How do you grip a protein surface where greasy side chains sit right beside charged ones? Our target, a tetratricopeptide repeat protein from Bradyrhizobium, offers leucines, isoleucines and valines interspersed with arginines and glutamates, and a binder has to accommodate both kinds. Every structure and outcome here comes from a prediction model, and real binding may differ.

Here is the target: MSGGDMRSLLFLTVVLVIHASPARSEESEAERLVHREGRALFDEGHDAYKAGDYKAALRKFQQSRIRYASLRLPDDIEKCDRAIRAAACMDRIDEKNLNQLKELIGEQTDKPPRSNDPYVGACLPFPDLSKRVKANIAVLEGQR

And here is our starting minibinder, 64 residues long: DDEDEFLDESEAEGLLVKYQLLIAVKNYIEEGDKEKAKKKIEELAEYLEENHPEYLEEVKKELA

In silico complex, binder last:
Amino acid sequence: MSGGDMRSLLFLTVVLVIHASPARSEESEAERLVHREGRALFDEGHDAYKAGDYKAALRKFQQSRIRYASLRLPDDIEKCDRAIRAAACMDRIDEKNLNQLKELIGEQTDKPPRSNDPYVGACLPFPDLSKRVKANIAVLEGQR
Amino acid sequence: DDEDEFLDESEAEGLLVKYQLLIAVKNYIEEGDKEKAKKKIEELAEYLEENHPEYLEEVKKELA
């Protein structure tokens, strides 16, 4: 999934809409309801994350992201993307599976990555977590 | 919320368009910008019919 392509398209669309419909800048009631759902889903994802239920957190953050993307809210989309990466990283950071650990820091595996795979490179934005992944890899490779 | 997996790119895009369609229809009914809203509704509905007909059915149920 490429957020850059969607942002480029959305930027052009917003510019055209502003010039064509300058009188509308406020959220409608329908948009406000979807926005509220996005915030609630994010809060639920955060609660699941704090409870250590990272798979639930991933699902909630994605559902939140989908609402924010439907509203074209790039700051909120980016917040969700960072939360998704953090939840995916934490979900597998202590796994006893070298391929899964290597995937978290973007190392090449035998399998091609799936489209929109949240685990690929998930720990890279978080230096302390990346260090922990590398330490866990070293332990597994050194086990006798 | 009954799904146990993180959605792939196609499914996530389908849900995004589902919410865009719901918003467009509700805006059309409430605000009366008929020409632009109708065109957008038709485009979003055609996308869902071709790619995610199940999400179009969900929109119909919610609006009923």

Each mutant is made from the best design so far, the incumbent, and judged against it. Swaps are always in the binder.

We begin with D to S at position 8, A to V at position 12 and L to I at position 16. Computed binding is essentially unchanged. The binder shifts, its V12 rests against target Q62 and I66, which alanine only grazed, and its I16 adds target I66 to the existing A69 and S70 contacts. S8 stays peripheral. The extra packing brings no net gain, so we keep the starting design.

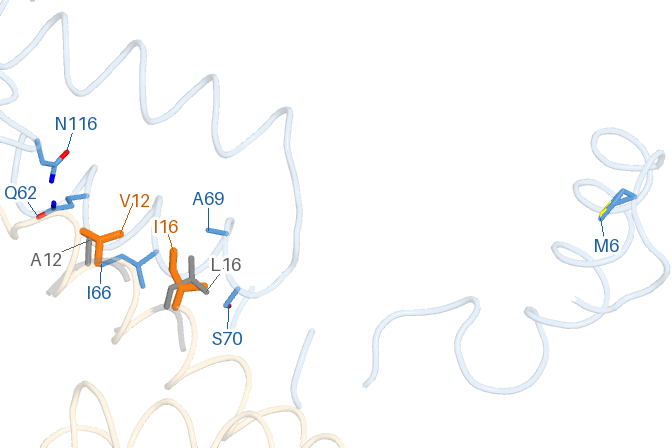
L to I at 16 and A to V at 12 near target Q62, I66, A69 and S70, with old side chains gray, new ones orange and target residues blue. Here and below, any dashes link polar atoms that lie close in one sampled model; some don't hold up in repeat predictions, and the text doesn't count them.

Now take F to Y at position 6, Y to E at position 19 and N to D at position 27. Predicted affinity falls sharply, and the model cannot place the binder reliably. In the incumbent, F6 nestles among target L58, Q62, I84 and P118, a largely nonpolar spot that may not welcome a hydroxyl. Binder Y19 and N27 both make hydrogen bonds that could also be disturbed, so blame cannot be assigned.

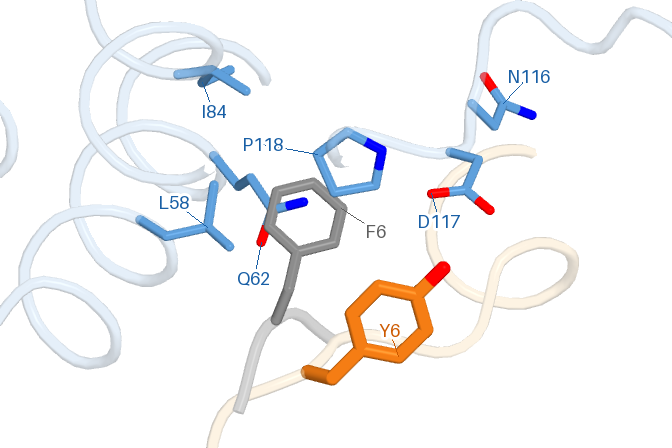
F to Y at 6, with target L58, Q62, I84 and P118.

The next mutant combines L to V at position 7, Y to E at position 19 and E to W at position 31. It is far less likely to bind, by the model, and has no trustworthy pose. Binder Y19 normally lies against target I66 and R67 and hydrogen-bonds to the arginine. Glutamate could pair with that charge, but cannot supply a ring's packing surface. Tryptophan, meanwhile, cannot keep binder E31's salt bridge to target R24.

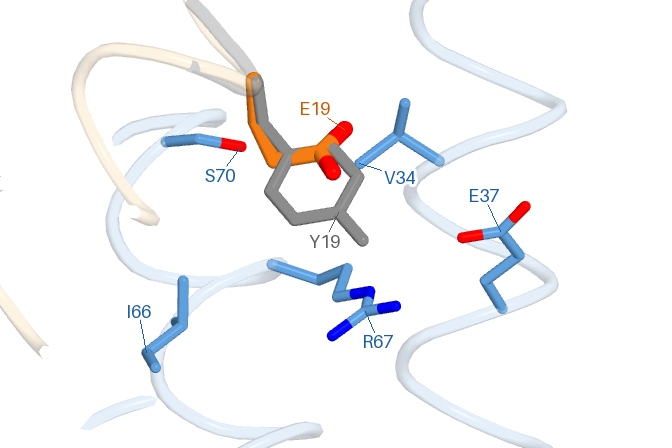
Y to E at 19, laid onto the incumbent's pose, near target I66 and R67.

What about E to R at position 5, F to L at position 6 and E to R at position 31? Computed binding goes down. Binder L6 keeps target L58 and finds Y119, but loses Q62, I84 and P118, and the neighboring binder L7 stops packing against Q62 as the pose moves. Binder R31 trades the salt bridge for contact with target S28, while R5 stays marginal. Either the smaller side chain at 6 or the charge reversal at 31 could be responsible.

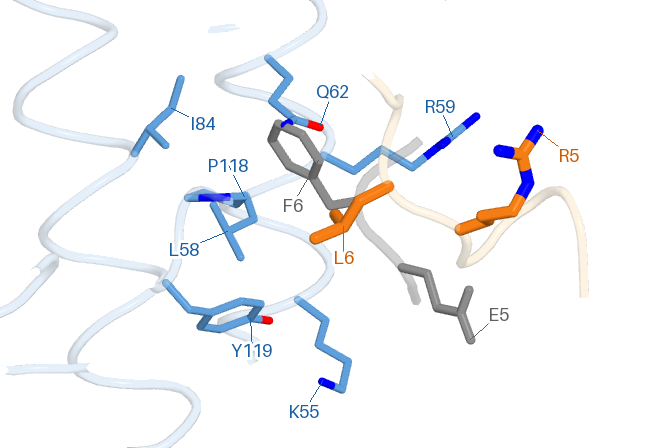
F to L at 6 and E to R at 5, with target L58, R59, Q62, I84, P118 and Y119.

Consider E to H at position 3, F to Y at position 6 and E to Q at position 30. These swaps are predicted to diminish binding greatly, leaving the pose uncertain. Binder E3 had no stable partner, and neutralizing E30 should relieve repulsion from target E29. Suspicion therefore falls on the tyrosine, though it is again untested alone.

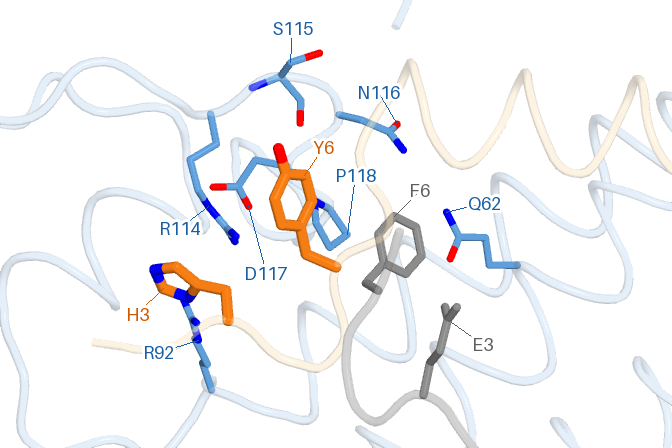
F to Y at 6 and E to H at 3, laid onto the incumbent's pose, near target Q62, N116 and P118.

Next come D to K at position 8, E to D at position 31 and K to L at position 40. Predicted affinity drops steeply, with no dependable placement. Leucine removes a positive charge near target R72, which ought to help. But the shorter aspartate may not reach target R24, and the new lysine reverses a charge in the binder's acidic opening loop.

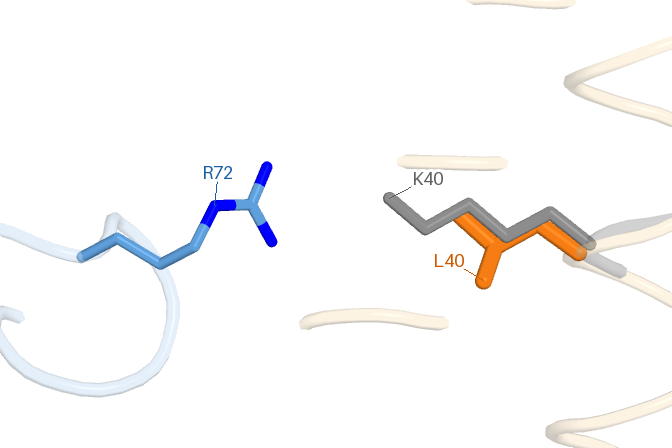
K to L at 40, laid onto the incumbent's pose, near target R72.

With F to M at position 6, E to P at position 9 and I to F at position 23, computed binding goes far down. There is no reliable complex to inspect, but each old residue had a job: F6 filled its nonpolar patch, E9 hydrogen-bonded to target S115, and I23 leaned on target E31 and V34. A flexible chain, a proline and a bulky ring could each upset that fit.

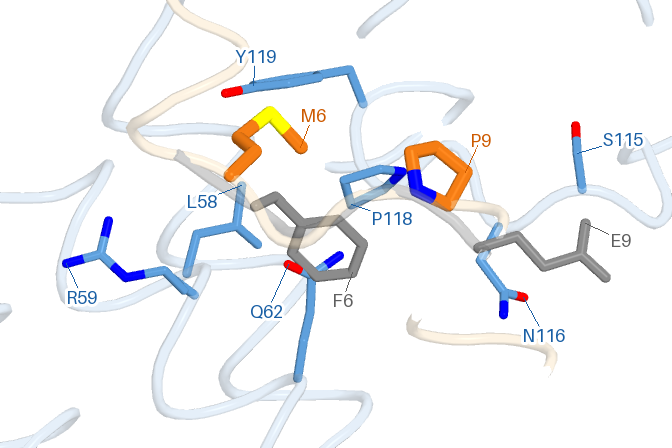
F to M at 6 and E to P at 9, with target L58, Q62, S115 and P118.

Then we have L to T at position 7, E to A at position 30 and E to M at position 31. By the model, binding becomes much less likely, and the pose is unresolved. Binder L7 hydrogen-bonds through its backbone to target Q62 and N116 and also packs against Q62. Threonine keeps the backbone groups but may sit differently, and methionine gives up the charge pairing with target R24.

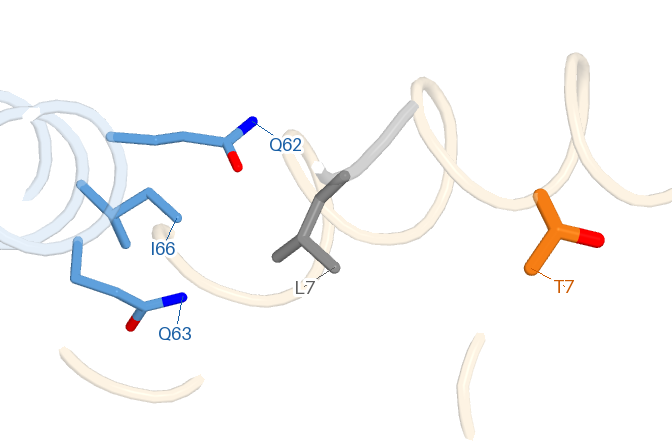
L to T at 7, laid onto the incumbent's pose, near target Q62 and I66.

Our next mutant carries E to T at position 5, E to L at position 9 and K to R at position 40. Predicted affinity falls a long way, and no convincing pose emerges. Leucine cannot make binder E9's side-chain hydrogen bond to target S115, and arginine retains the positive charge facing target R72. Threonine also removes an acid near target R59.

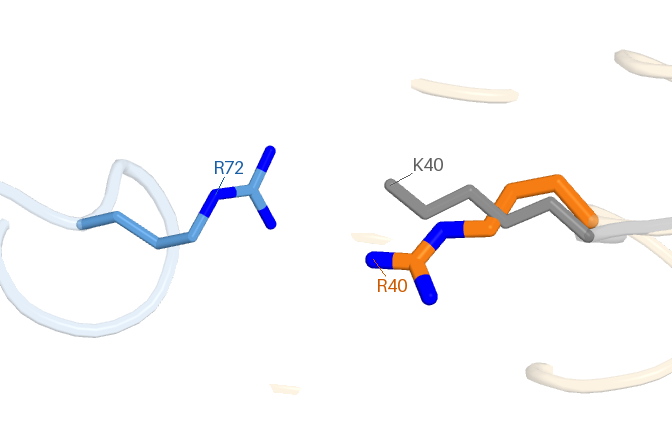
K to R at 40, laid onto the incumbent's pose, near target R72.

Try D to K at position 4, E to T at position 9 and L to F at position 16. The combination is predicted to diminish binding severely, and its placement is unreliable. Binder L16 sits against the small target residues A69 and S70, close to the helix backbone, where a ring may be too bulky. Lysine near target R59 is another suspect, as is the shortened side chain at 9.

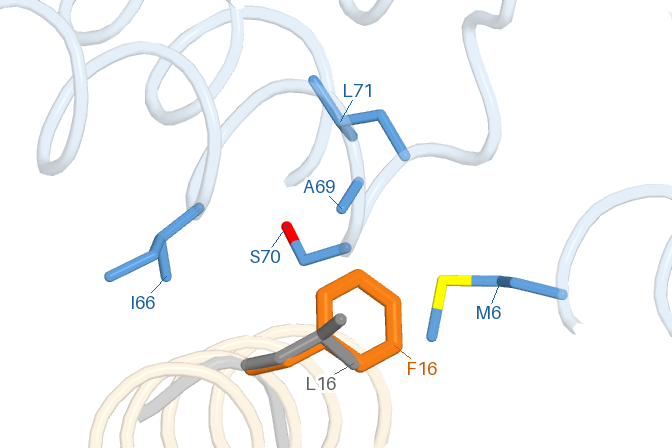
L to F at 16, laid onto the incumbent's pose, near target I66, A69 and S70.

Now we swap D to N at position 1, D to L at position 4 and L to F at position 15. Computed binding plunges, with no settled pose. The two aspartates had little or no contact, while binder L15 packed against target I66. Crowding there is plausible, as is a cost from losing negative charge.

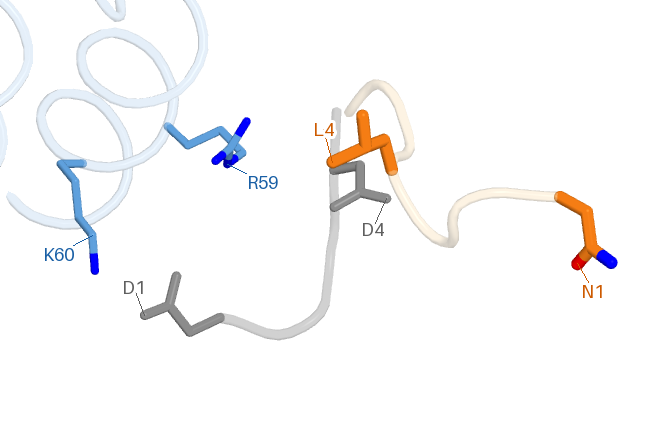
D to L at 4 and D to N at 1, laid onto the incumbent's pose, near target R59 and K60.

Another mutant has D to P at position 1, D to N at position 8 and A to T at position 12. It is much less likely to bind, by the model, which again finds no credible arrangement. None of the old residues did more than brush the target, so the contacts do not explain this result.

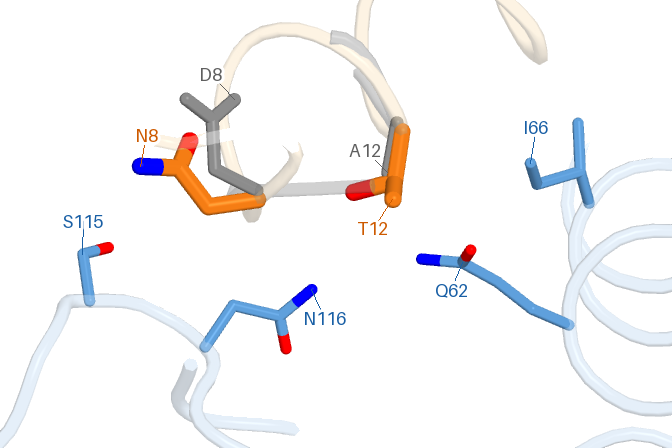
A to T at 12 and D to N at 8, laid onto the incumbent's pose, near target Q62, I66 and N116.

Next, combine A to V at position 12, L to I at position 16 and K to Y at position 40. Predicted affinity rises. In a shifted pose, binder V12 meets target Q62, and I16 spans target I66, A69 and S70. Where binder K40 faced target R72 with a like charge, Y40 hydrogen-bonds to it. Our first mutant shared the swaps at 12 and 16 without gaining, which points toward the tyrosine, although that mutant also differed at 8. All three swaps go forward in the new incumbent.

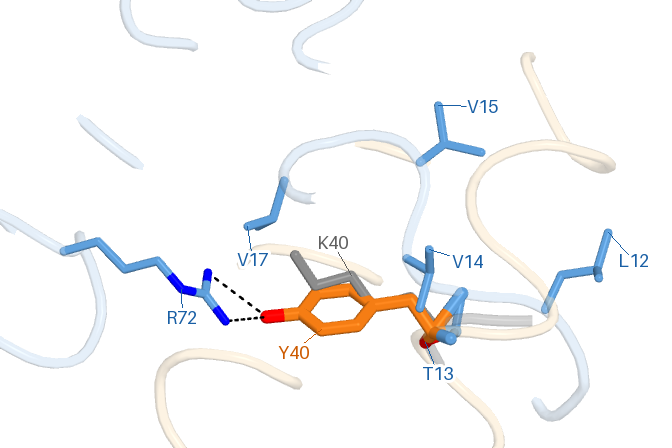
K to Y at 40, with the old binder laid onto the new pose, near target V15 and R72.

Onto that design go D to S at position 8, I to K at position 29 and L to I at position 44. They are predicted to boost binding greatly. Their own contacts hardly explain it: binder S8 still just skims target N116, K29 has no steady partner, and I44 only grazes target V15. The pose moves, however, bringing binder V12 against target I66 and ending the repulsion between binder E30 and target E29. The benefit may be indirect, and no single swap can claim it. This mutant becomes the incumbent.

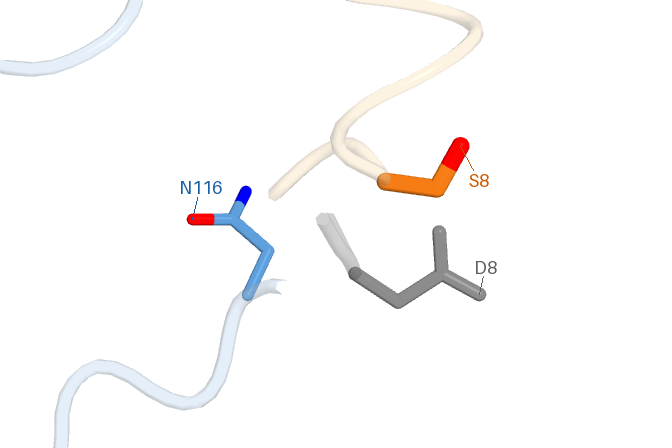
D to S at 8, beside target N116.

From there, try F to V at position 6, I to M at position 16 and K to M at position 26. Computed binding goes down sharply. Binder V6 leaves target L58, Q62 and I84 for R114 and D117, keeping only P118. Binder L7 and V12 lose their hold on target Q62, although binder E5 moves in toward it and target L58. Binder M16 drops target I66, while M26 keeps target A30. This suggests that the phenylalanine holds the whole loop in register.

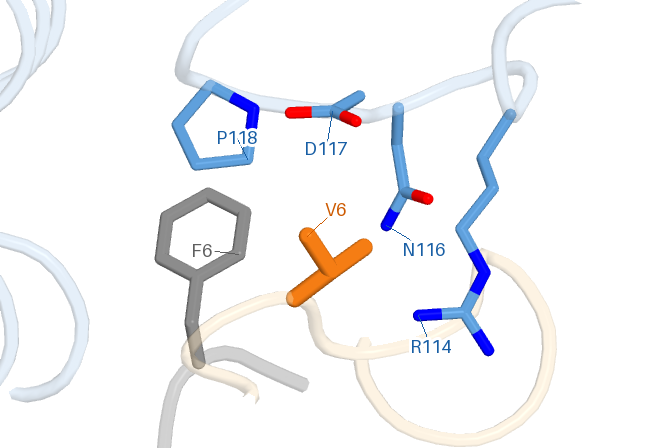
F to V at 6, with the old binder laid onto the new pose, near target R114, D117 and P118.

Now take E to R at position 5, N to V at position 27 and I to V at position 44. Predicted affinity falls heavily. In this incumbent, E5 forms a salt bridge with target R59. Arginine loses it, and binder D4 takes over the pairing, apparently without making up for the changes. Binder V27 forfeits the hydrogen bond to target S28, and V44 loses its faint touch on target V15.

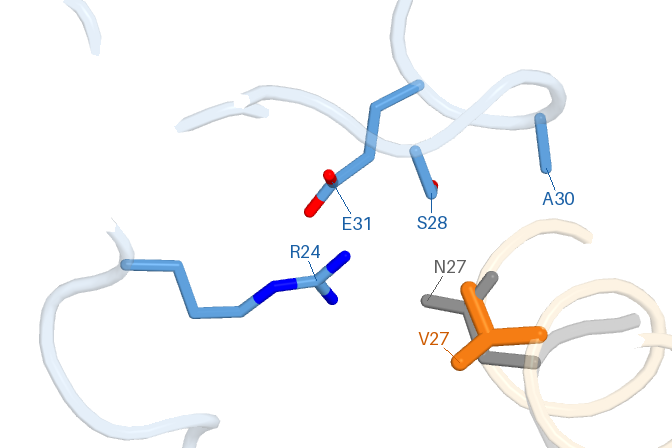
N to V at 27, with target R24, S28, A30 and E31.

Consider E to F at position 13, I to V at position 23 and K to L at position 36. The model makes this mutant far less likely to bind. Binder E13 lay against target L12, yet the more hydrophobic F13 finds no lasting contact. The shorter binder V23 keeps target E31 but exchanges V34 for A30, and position 36 remains marginal. Lost packing at 13 and 23 is a reasonable explanation.

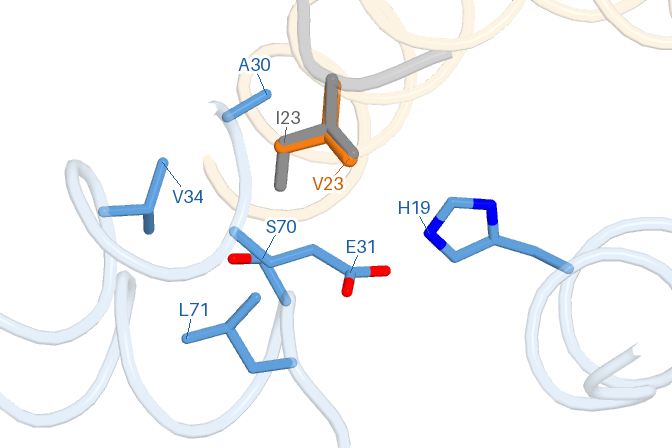
I to V at 23, with target A30, E31 and V34.

The best design overall therefore carries S8, V12, I16, K29, Y40 and I44. Its predicted binding is far stronger than the start's, and its interface is modelled with confidence.

Its sequence is: DDEDEFLSESEVEGLIVKYQLLIAVKNYKEEGDKEKAKKYIEEIAEYLEENHPEYLEEVKKELA

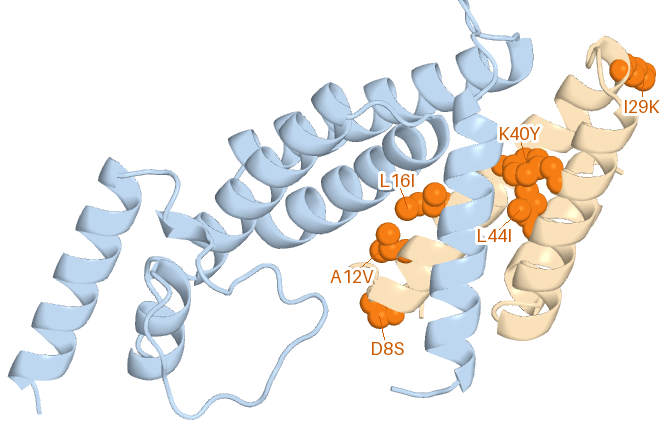
The final complex, target pale blue and binder pale orange, with side chains that differ from the start as orange spheres.

So what does this target want? Remembering that the swaps always came in groups, the predictions favor a phenylalanine at binder position 6, set among target L58, Q62, I84 and P118, with binder L7 beside it offering backbone hydrogen bonds to target Q62 and N116. Along the first helix they favor medium-sized aliphatic side chains, with V12, L15 and I16 around target I66, and I23 against target V34. Binder Y19 supplies both packing and a hydrogen bond at target R67.

Around that core, they favor acids at binder positions 5 and 31, facing target R59 and R24, and an asparagine at 27 for target S28. At binder position 40 they favor tyrosine, which in the final pose lies against target V15 and H19. They argue against replacing binder F6, putting bulky rings at 15, 16 or 23, stripping away the polar partners, or pointing positive charges at the target's arginines.